The starting design was a helical minibinder of 78 residues, set against the pyruvate synthase subunit PorC. Every structure and binding effect described here was predicted by computation, and none was measured.

Target sequence: MIEIRFHGRGGQGAVTAAEILAKAAFYDGKYSQAFPFFGVERRGAPVLAFVRIDNKPIRIRYQVYKPNYVIVLDDKLVESVDVFKGLHEPAVVVINSKNEIKKEGVKIYSVDATNIALETLGSPIVNTAMLGAFVGATKIIKLDSLIKAIKNSFKDKIGEKNAKAAVKGYESVVG

Starting design: MTEEEFIELQLEEAGISLFSYYEEYGEKAVERLAKVIKDDKDAQEFQKEIAKFFKEKLKDKEKAKFFEKFLKLVKELQ

Predicted structure:
């Protein structure tokens, strides 16, 4: 079983990112679940979302305490939230940041997903670029399955732009 | 969640993200975004859907006014 935790602020797309990733896992022939943890959302407060992926039906429904992977939509959260809490092997983190971030025992991919979103979407919503980077970094889901999930999740041409953002995010970590 | 609920969440998230970007970086940063989409009819249509959603369904007058001002700036740059 693969367990993934998203860290974001209210409105940054952590919940929709989790739903898209679960849909991508389904298109990749896997069982998945996605669910939020709502604290004080919509006011810039920290928001969590979780994804589980497995080759068999998922029967547990509690929050993810020991993620294999963490996706951080806003690097400012590192200053106020322990985004590494409970992280264990393979211990990969993908973070939206212009800056290299290091932590012993953790493989961290820093991606300027804000710039990708501005260039491709004309909007600072980073979630699909970050999903692309995540898939590139971990390869637990095929890029084609992620692209299909994105195009089926957005209306018309906005799906194409979000798919482009995801491809750019993917390329930023695989080259 | 339903397809309609997911679409509405996407509109809300995109709108909040743009408004928060304005609050953090100011009008010059938003003018750059307007320049990026001035020739992009699909992005402009999405922004119109955001403005309509905040005005009509959320009844958020402050954010709706901001999105309408943003769309006006995009039109003026054309």
């Amino acid at each position: 079983m693969i367990e993934i935790r998203f860290h974001g602020r209210g409105g940054q797309g952590a919940v929709t990112a989790a739903e898209i990733l679960a849909k991508a896992a389904f298109y990749d022939g896997k069982y998945s679940q996605a669910f939020p943890f709502f604290g004080v959302e919509r006011r810039g407060a920290p928001v969590l979302a979780f994804v589980r992926i497995d080759n068999k039906p998922i029967r547990i429904r509690y929050q993810v305490y020991k993620p294999n992977y963490v996706i951080v939509l806003d690097d400012k959260l590192v200053e106020s939230v322990d985004v590494f809490k409970g992280l264990h092997e393979p211990a990969v983190v993908v973070i939206n940041s212009k800056n290299e971030i290091k932590k012993e025992g953790v493989k961290i991919y820093s991606v300027d997903a804000t710039n990708i979103a501005l260039e491709t979407l004309g909007s600072p919503i980073v979630n699909t670029a970050m999903l692309g980077a995540f898939v590139g970094a971990t390869k637990i889901i095929k890029l084609d399955s992620l692209i299909k999930a994105i195009k089926n999740s957005f209306k018309d041409k906005i799906g194409e732009k979000n798919a482009k953002a995801a491809v750019k995010g993917y390329e930023s970590v695989v080259g | 969640m339903t397809e309609e609920e997911f679409i509405e969440l996407q509109l809300e998230e995109a709108g909040i993200s743009l408004f928060s970007y304005y609050e953090e970086y100011g009008e010059k940063a938003v003018e750059r975004l307007a320049k990026v989409i001035k020739d992009d009819k699909d992005a402009q249509e999405f922004q119109k859907e955001i403005a309509k959603f905040f005005k009509e369904k959320l009844k958020d007058k402050e954010k709706a006014k901001f999105f309408e001002k943003f769309l006006k700036l995009v039109k003026e740059l054309q």

Binder helix 1 supplied most of the interface. Its F6 lay against target T16, E19, I20 and S153, while Q10 hydrogen-bonded to the backbone of target S153. Binder E13 rested on the target's G11 and G13 and hydrogen-bonded to target T16, and binder Y21 covered target L118 and P124. Helix 2 met the target around G122, and helix 3 at K157 and I158. Binder E24, D40 and E49 formed salt bridges with target K76, K161 and K155, respectively. This design was the first reference, the best so far against which a variant was judged.

## Round 1: L9I, A14S, F46M

Together, L9I, A14S and F46M were predicted to preserve affinity for the target. Binder I9 kept leucine's contact with target V15 and added T16, while S14, like alanine, only grazed target I125. Binder M46 loosened the contact with target I158, and binder L18 settled against target P124. Small gains and losses may have cancelled, and the reference stayed.

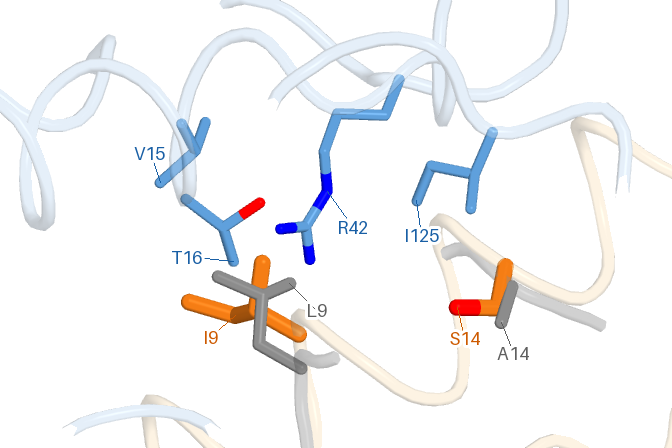
L9I and A14S, with old side chains in gray, new ones in orange, and target V15, T16, R42 and I125 in blue. The close-ups each come from a single predicted structure, whose polar contacts are dashed; the discussion ignores those that don't recur across predictions.

## Round 2: L18A

Variant L18A showed a computed gain in affinity. Leucine had only brushed target P124, whereas alanine sat against it, suggesting that the smaller side chain allowed a closer fit. Binder I7 now met target K155, and binder R32 hydrogen-bonded to target N115 and lay along L118. In exchange, binder L33 eased off target L118 and G122, and binder E49 lost its salt bridge. L18A was carried forward.

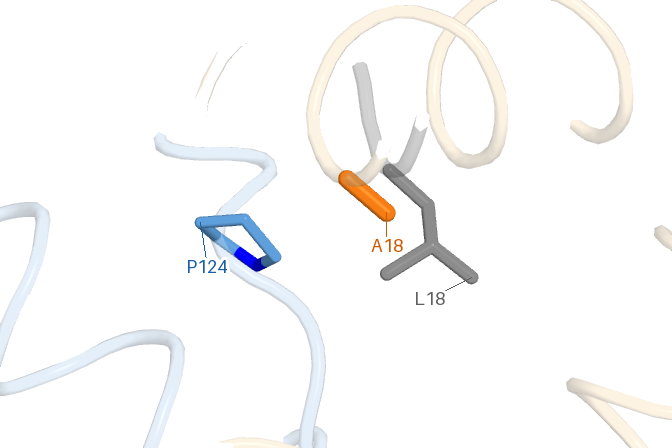
L18A beside target P124.

## Round 3: E13H, S17V

With E13H and S17V, predicted affinity fell sharply. The binder took a different pose: H13 hydrogen-bonded to target Q33 and R61 instead of T16, and V17 met target F35 instead of P124 and I125. Neither mutation could be blamed separately, and both were dropped.

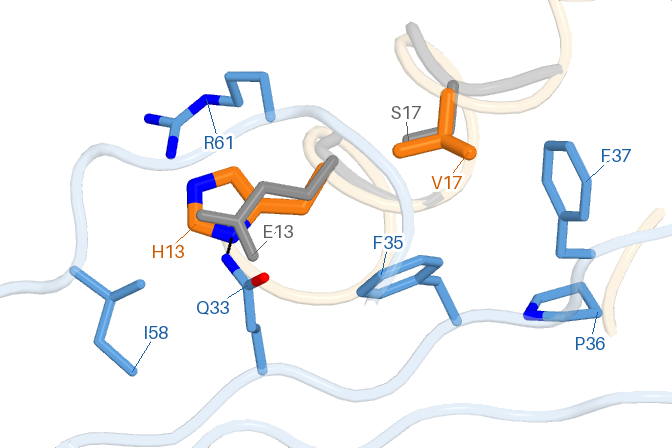
E13H and S17V near target Q33, F35 and R61, with the old binder laid onto the new pose.

## Round 4: E12Q

E12Q retained the modelled affinity of the reference. Neither glutamate nor glutamine made a lasting target contact, which probably explained why removing the charge mattered little. The reference kept E12.

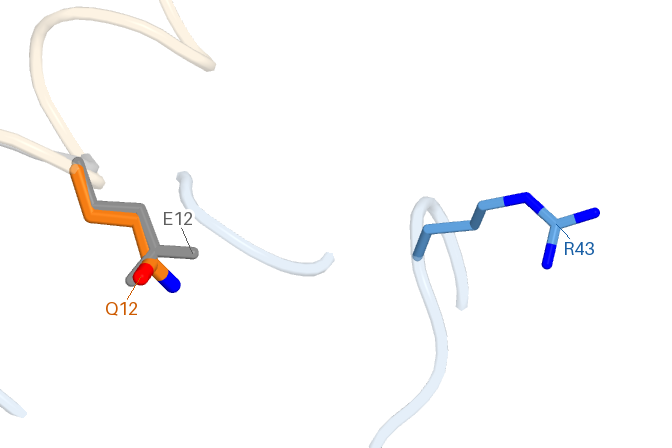
E12Q with target R43.

## Round 5: L33M, A43L

Compared with the reference, L33M and A43L were predicted to enhance affinity greatly. In helix 3, alanine had scarcely reached target L121 and K161, but leucine pressed against both, plausibly burying the nonpolar surface of that leucine and the lysine's stem. In helix 2, M33 firmed up a glancing contact with target G122. The mutations shared the credit, and both entered the reference.

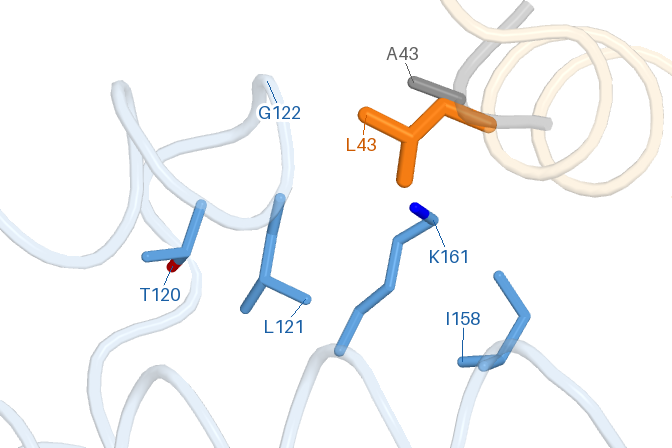
A43L among target T120, L121, G122, I158 and K161.

## Round 6: Q10M, L43M, E62D

The variant with Q10M, L43M and E62D showed essentially no change in computed affinity. Binder M10 stayed against target F154 but lost the hydrogen bond to S153. M43 covered target L121 and K161 as leucine had, and D62 gave up a faint contact with target R43. Binder A14 replaced S17 against target I125, while binder I37 left target G122. Flexible methionine seemed an adequate substitute in this setting, but nothing was kept.

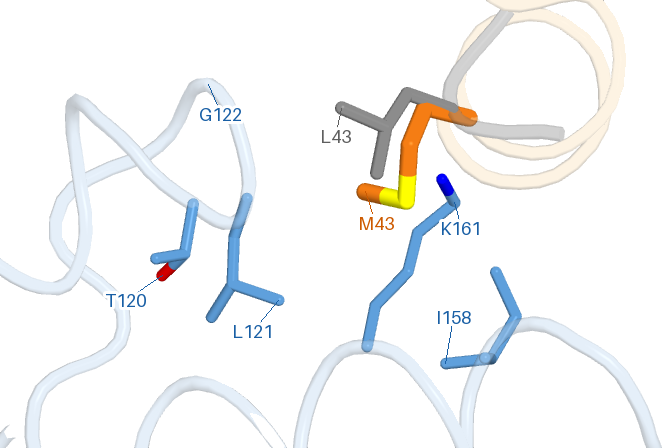
L43M among target T120, L121, G122, I158 and K161.

## Round 7: V30I

After V30I, predicted affinity held. Neither side chain at this helix 2 position steadily engaged the target, so the extra carbon apparently had little to offer. V30 remained.

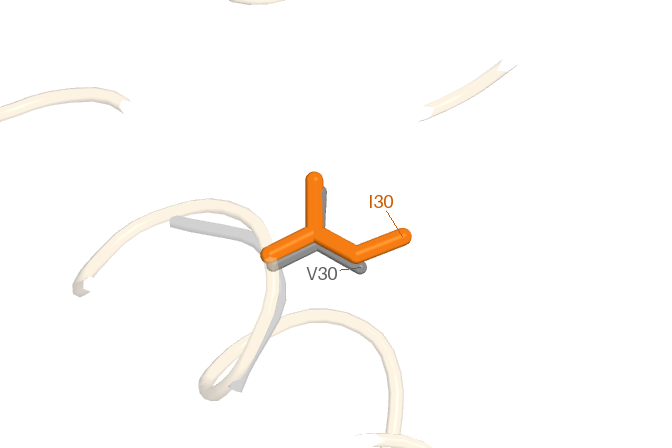
V30I, with no target residue close enough to draw.

## Round 8: I37H

I37H left modelled affinity greatly diminished. Isoleucine had rested on target G122, but the pose shifted and histidine merely skimmed target F37, F38 and G39. Glycine lets a nonpolar side chain approach the backbone closely, and a polar ring may have fitted that space poorly. The reference kept I37.

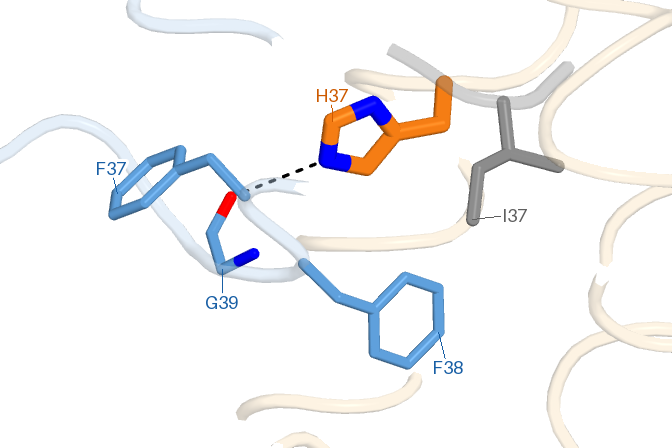
I37H near target F37, F38 and G39, with the old binder laid onto the new pose.

## Round 9: F46I

F46I was expected to preserve the reference's affinity. Isoleucine lay against target I158 just as phenylalanine had, suggesting that this hydrophobic contact needed no aromatic ring. The mutation was not adopted.

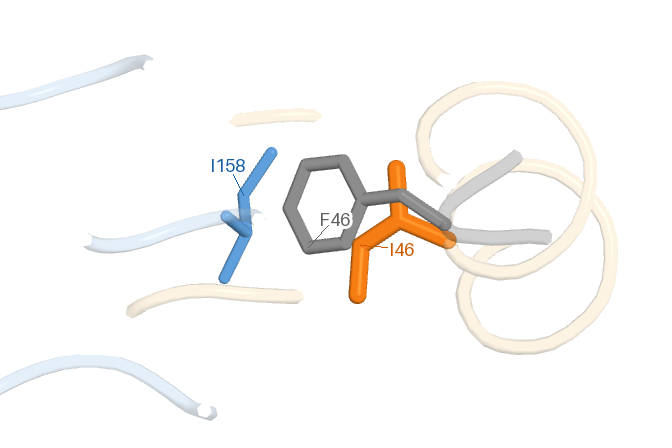
F46I beside target I158.

## Round 10: E13N

Variant E13N showed a large loss in computed affinity. Glutamate had fitted against target G11, G13 and T16, hydrogen-bonding to the last. The shorter, neutral asparagine instead bonded to target R61 in a different pose. These contacts did not reveal why it disfavored the original site. The reference was unchanged.

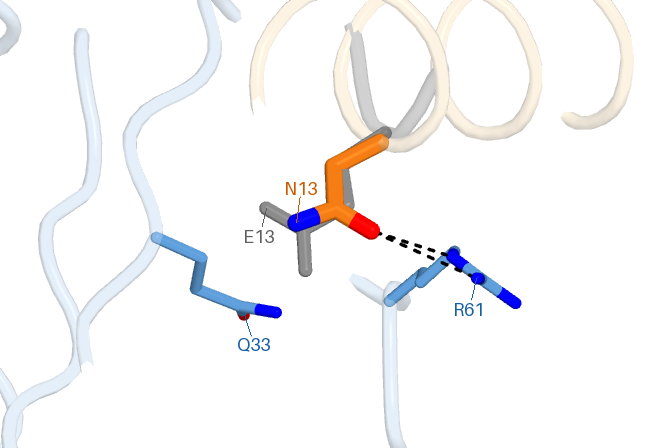
E13N near target Q33 and R61, with the old binder laid onto the new pose.

## Round 11: I7E, E13S, I16T

As a result of I7E, E13S and I16T, predicted affinity increased. Binder E7 kept the contact with target K155 and added a salt bridge to it. Binder S13 and T16 both stayed against target G11, although serine gave up glutamate's contacts with target G13 and T16. Binder Q10 switched its hydrogen bonding from target S153 to target T16 and N127, and binder F6 gained target F154.

The small serine may have made room for Q10 to take over glutamate's polar role, but no mutation's contribution was isolated. All three joined the reference.

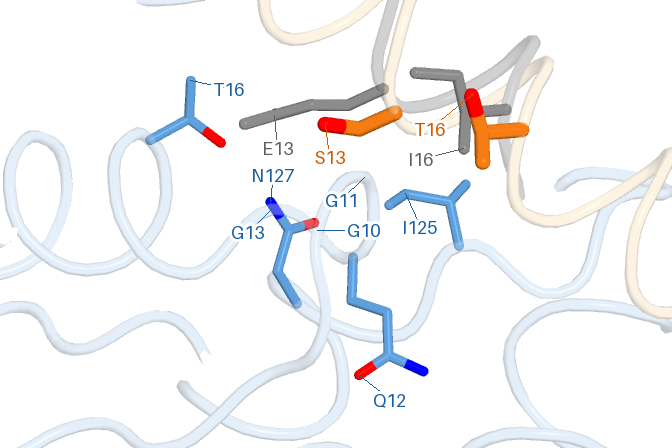
E13S and I16T with target G11, G13, T16, I125 and N127.

## Round 12: E7I, L43I, F46L

E7I, L43I and F46L left modelled affinity far below the reference. In an altered pose, binder I7 lost target K155, I43 traded target L121 and K161 for V15, and L46 left target I158 for faint contacts elsewhere. Losing the salt bridge or putting a beta-branched residue at position 43 could have contributed, but the combination obscured the cause. None was kept.

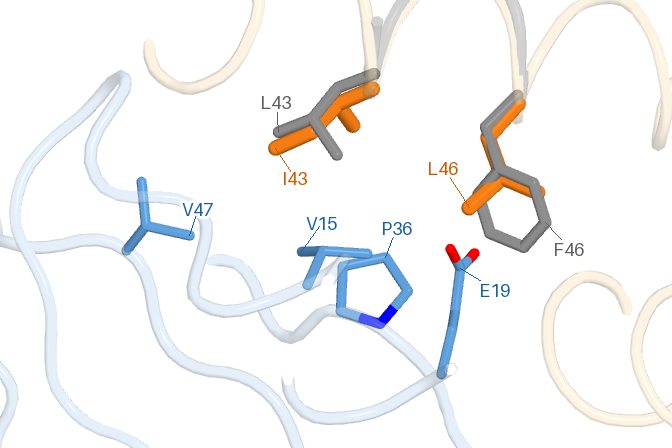
L43I and F46L near target V15, E19, P36 and V47, with the old binder laid onto the new pose.

## Round 13: R32E

R32E was predicted to reduce affinity severely. Arginine had hydrogen-bonded to target N115 and lain along L118, whereas glutamate met target V40 in another pose. A shorter side chain of opposite charge probably could not replace arginine's reach and hydrogen-bond donors. R32 stayed.

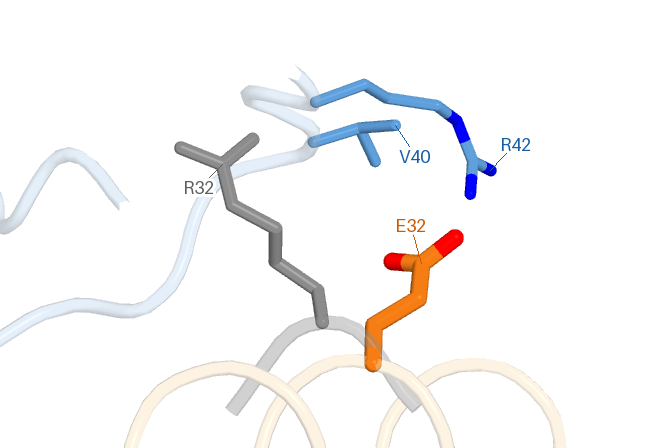
R32E near target V40 and R42, with the old binder laid onto the new pose.

## Round 14: Q10L

Variant Q10L showed a steep loss in computed affinity. Leucine could not reproduce the hydrogen bonds to target T16 and N127, and it ended up against target A34 as the binder repositioned. Methionine had been tolerated in round 6, so either glutamine mattered more once binder E13 was gone, or branched leucine fitted less well than methionine. The reference kept Q10.

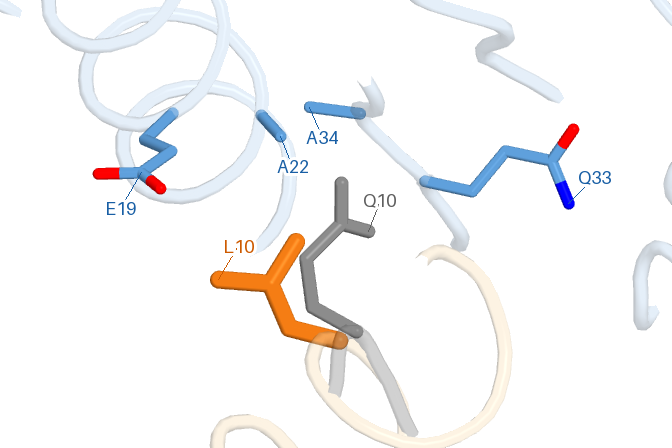
Q10L near target E19, A22, Q33 and A34, with the old binder laid onto the new pose.

## Round 15: M33Q, D40L

With M33Q and D40L, predicted affinity dropped heavily. The pose changed, with binder Q33 against target F38 instead of G122 and S123. Binder L40 lost aspartate's salt bridge to target K161 and found no stable partner. Either loss might have been responsible, and both mutations were set aside.

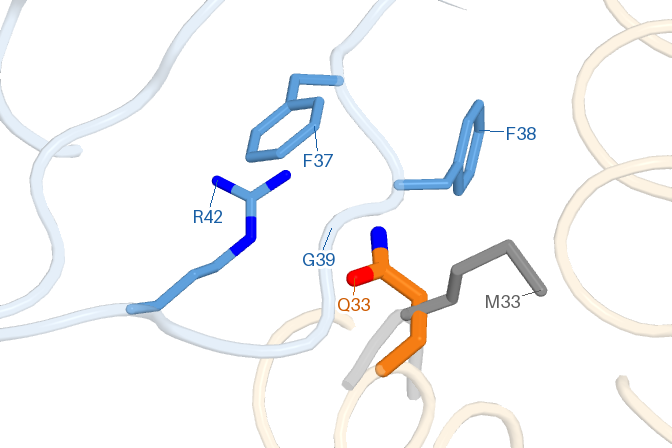
M33Q near target F37, F38, G39 and R42, with the old binder laid onto the new pose.

## The best design and what the predictions favored

The best design was the reference from round 11, carrying I7E, E13S, I16T, L18A, L33M and A43L. It ranked far above the start in predicted binding, with a confidently modelled interface.

Final design: MTEEEFEELQLESAGTSAFSYYEEYGEKAVERMAKVIKDDKDLQEFQKEIAKFFKEKLKDKEKAKFFEKFLKLVKELQ

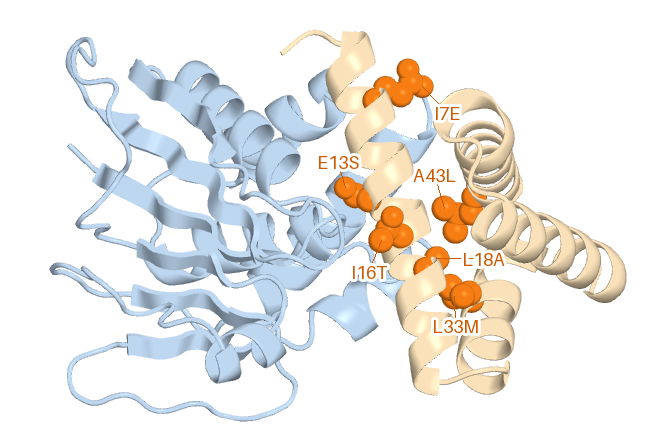
The final complex, with the target in pale blue, the binder in pale orange and side chains that differ from the start as orange spheres.

On binder helix 1, the favored design had aromatic F6 against the target's T16 to I20 stretch and Y21 over target L118 and P124, although neither was varied. The predictions favored glutamine at 10 for bonding to target T16 and N127, a small residue at 18 beside target P124, and, as a set, an acid at 7 with small polar residues at 13 and 16 against target G11.

On helices 2 and 3, they favored arginine at 32 facing target N115, nonpolar side chains at 33 and 37 over target G122, leucine or methionine at 43 against target L121, and a hydrophobic residue at 46 beside target I158. Binder acids at 7, 24 and 40 paired with target K155, K76 and K161. Conservative changes at binder 12 and 30 offered nothing.

The predictions argued against Q10L, E13N, R32E and I37H individually, and against the combinations of rounds 3, 12 and 15, all of which moved the binder out of its favored pose.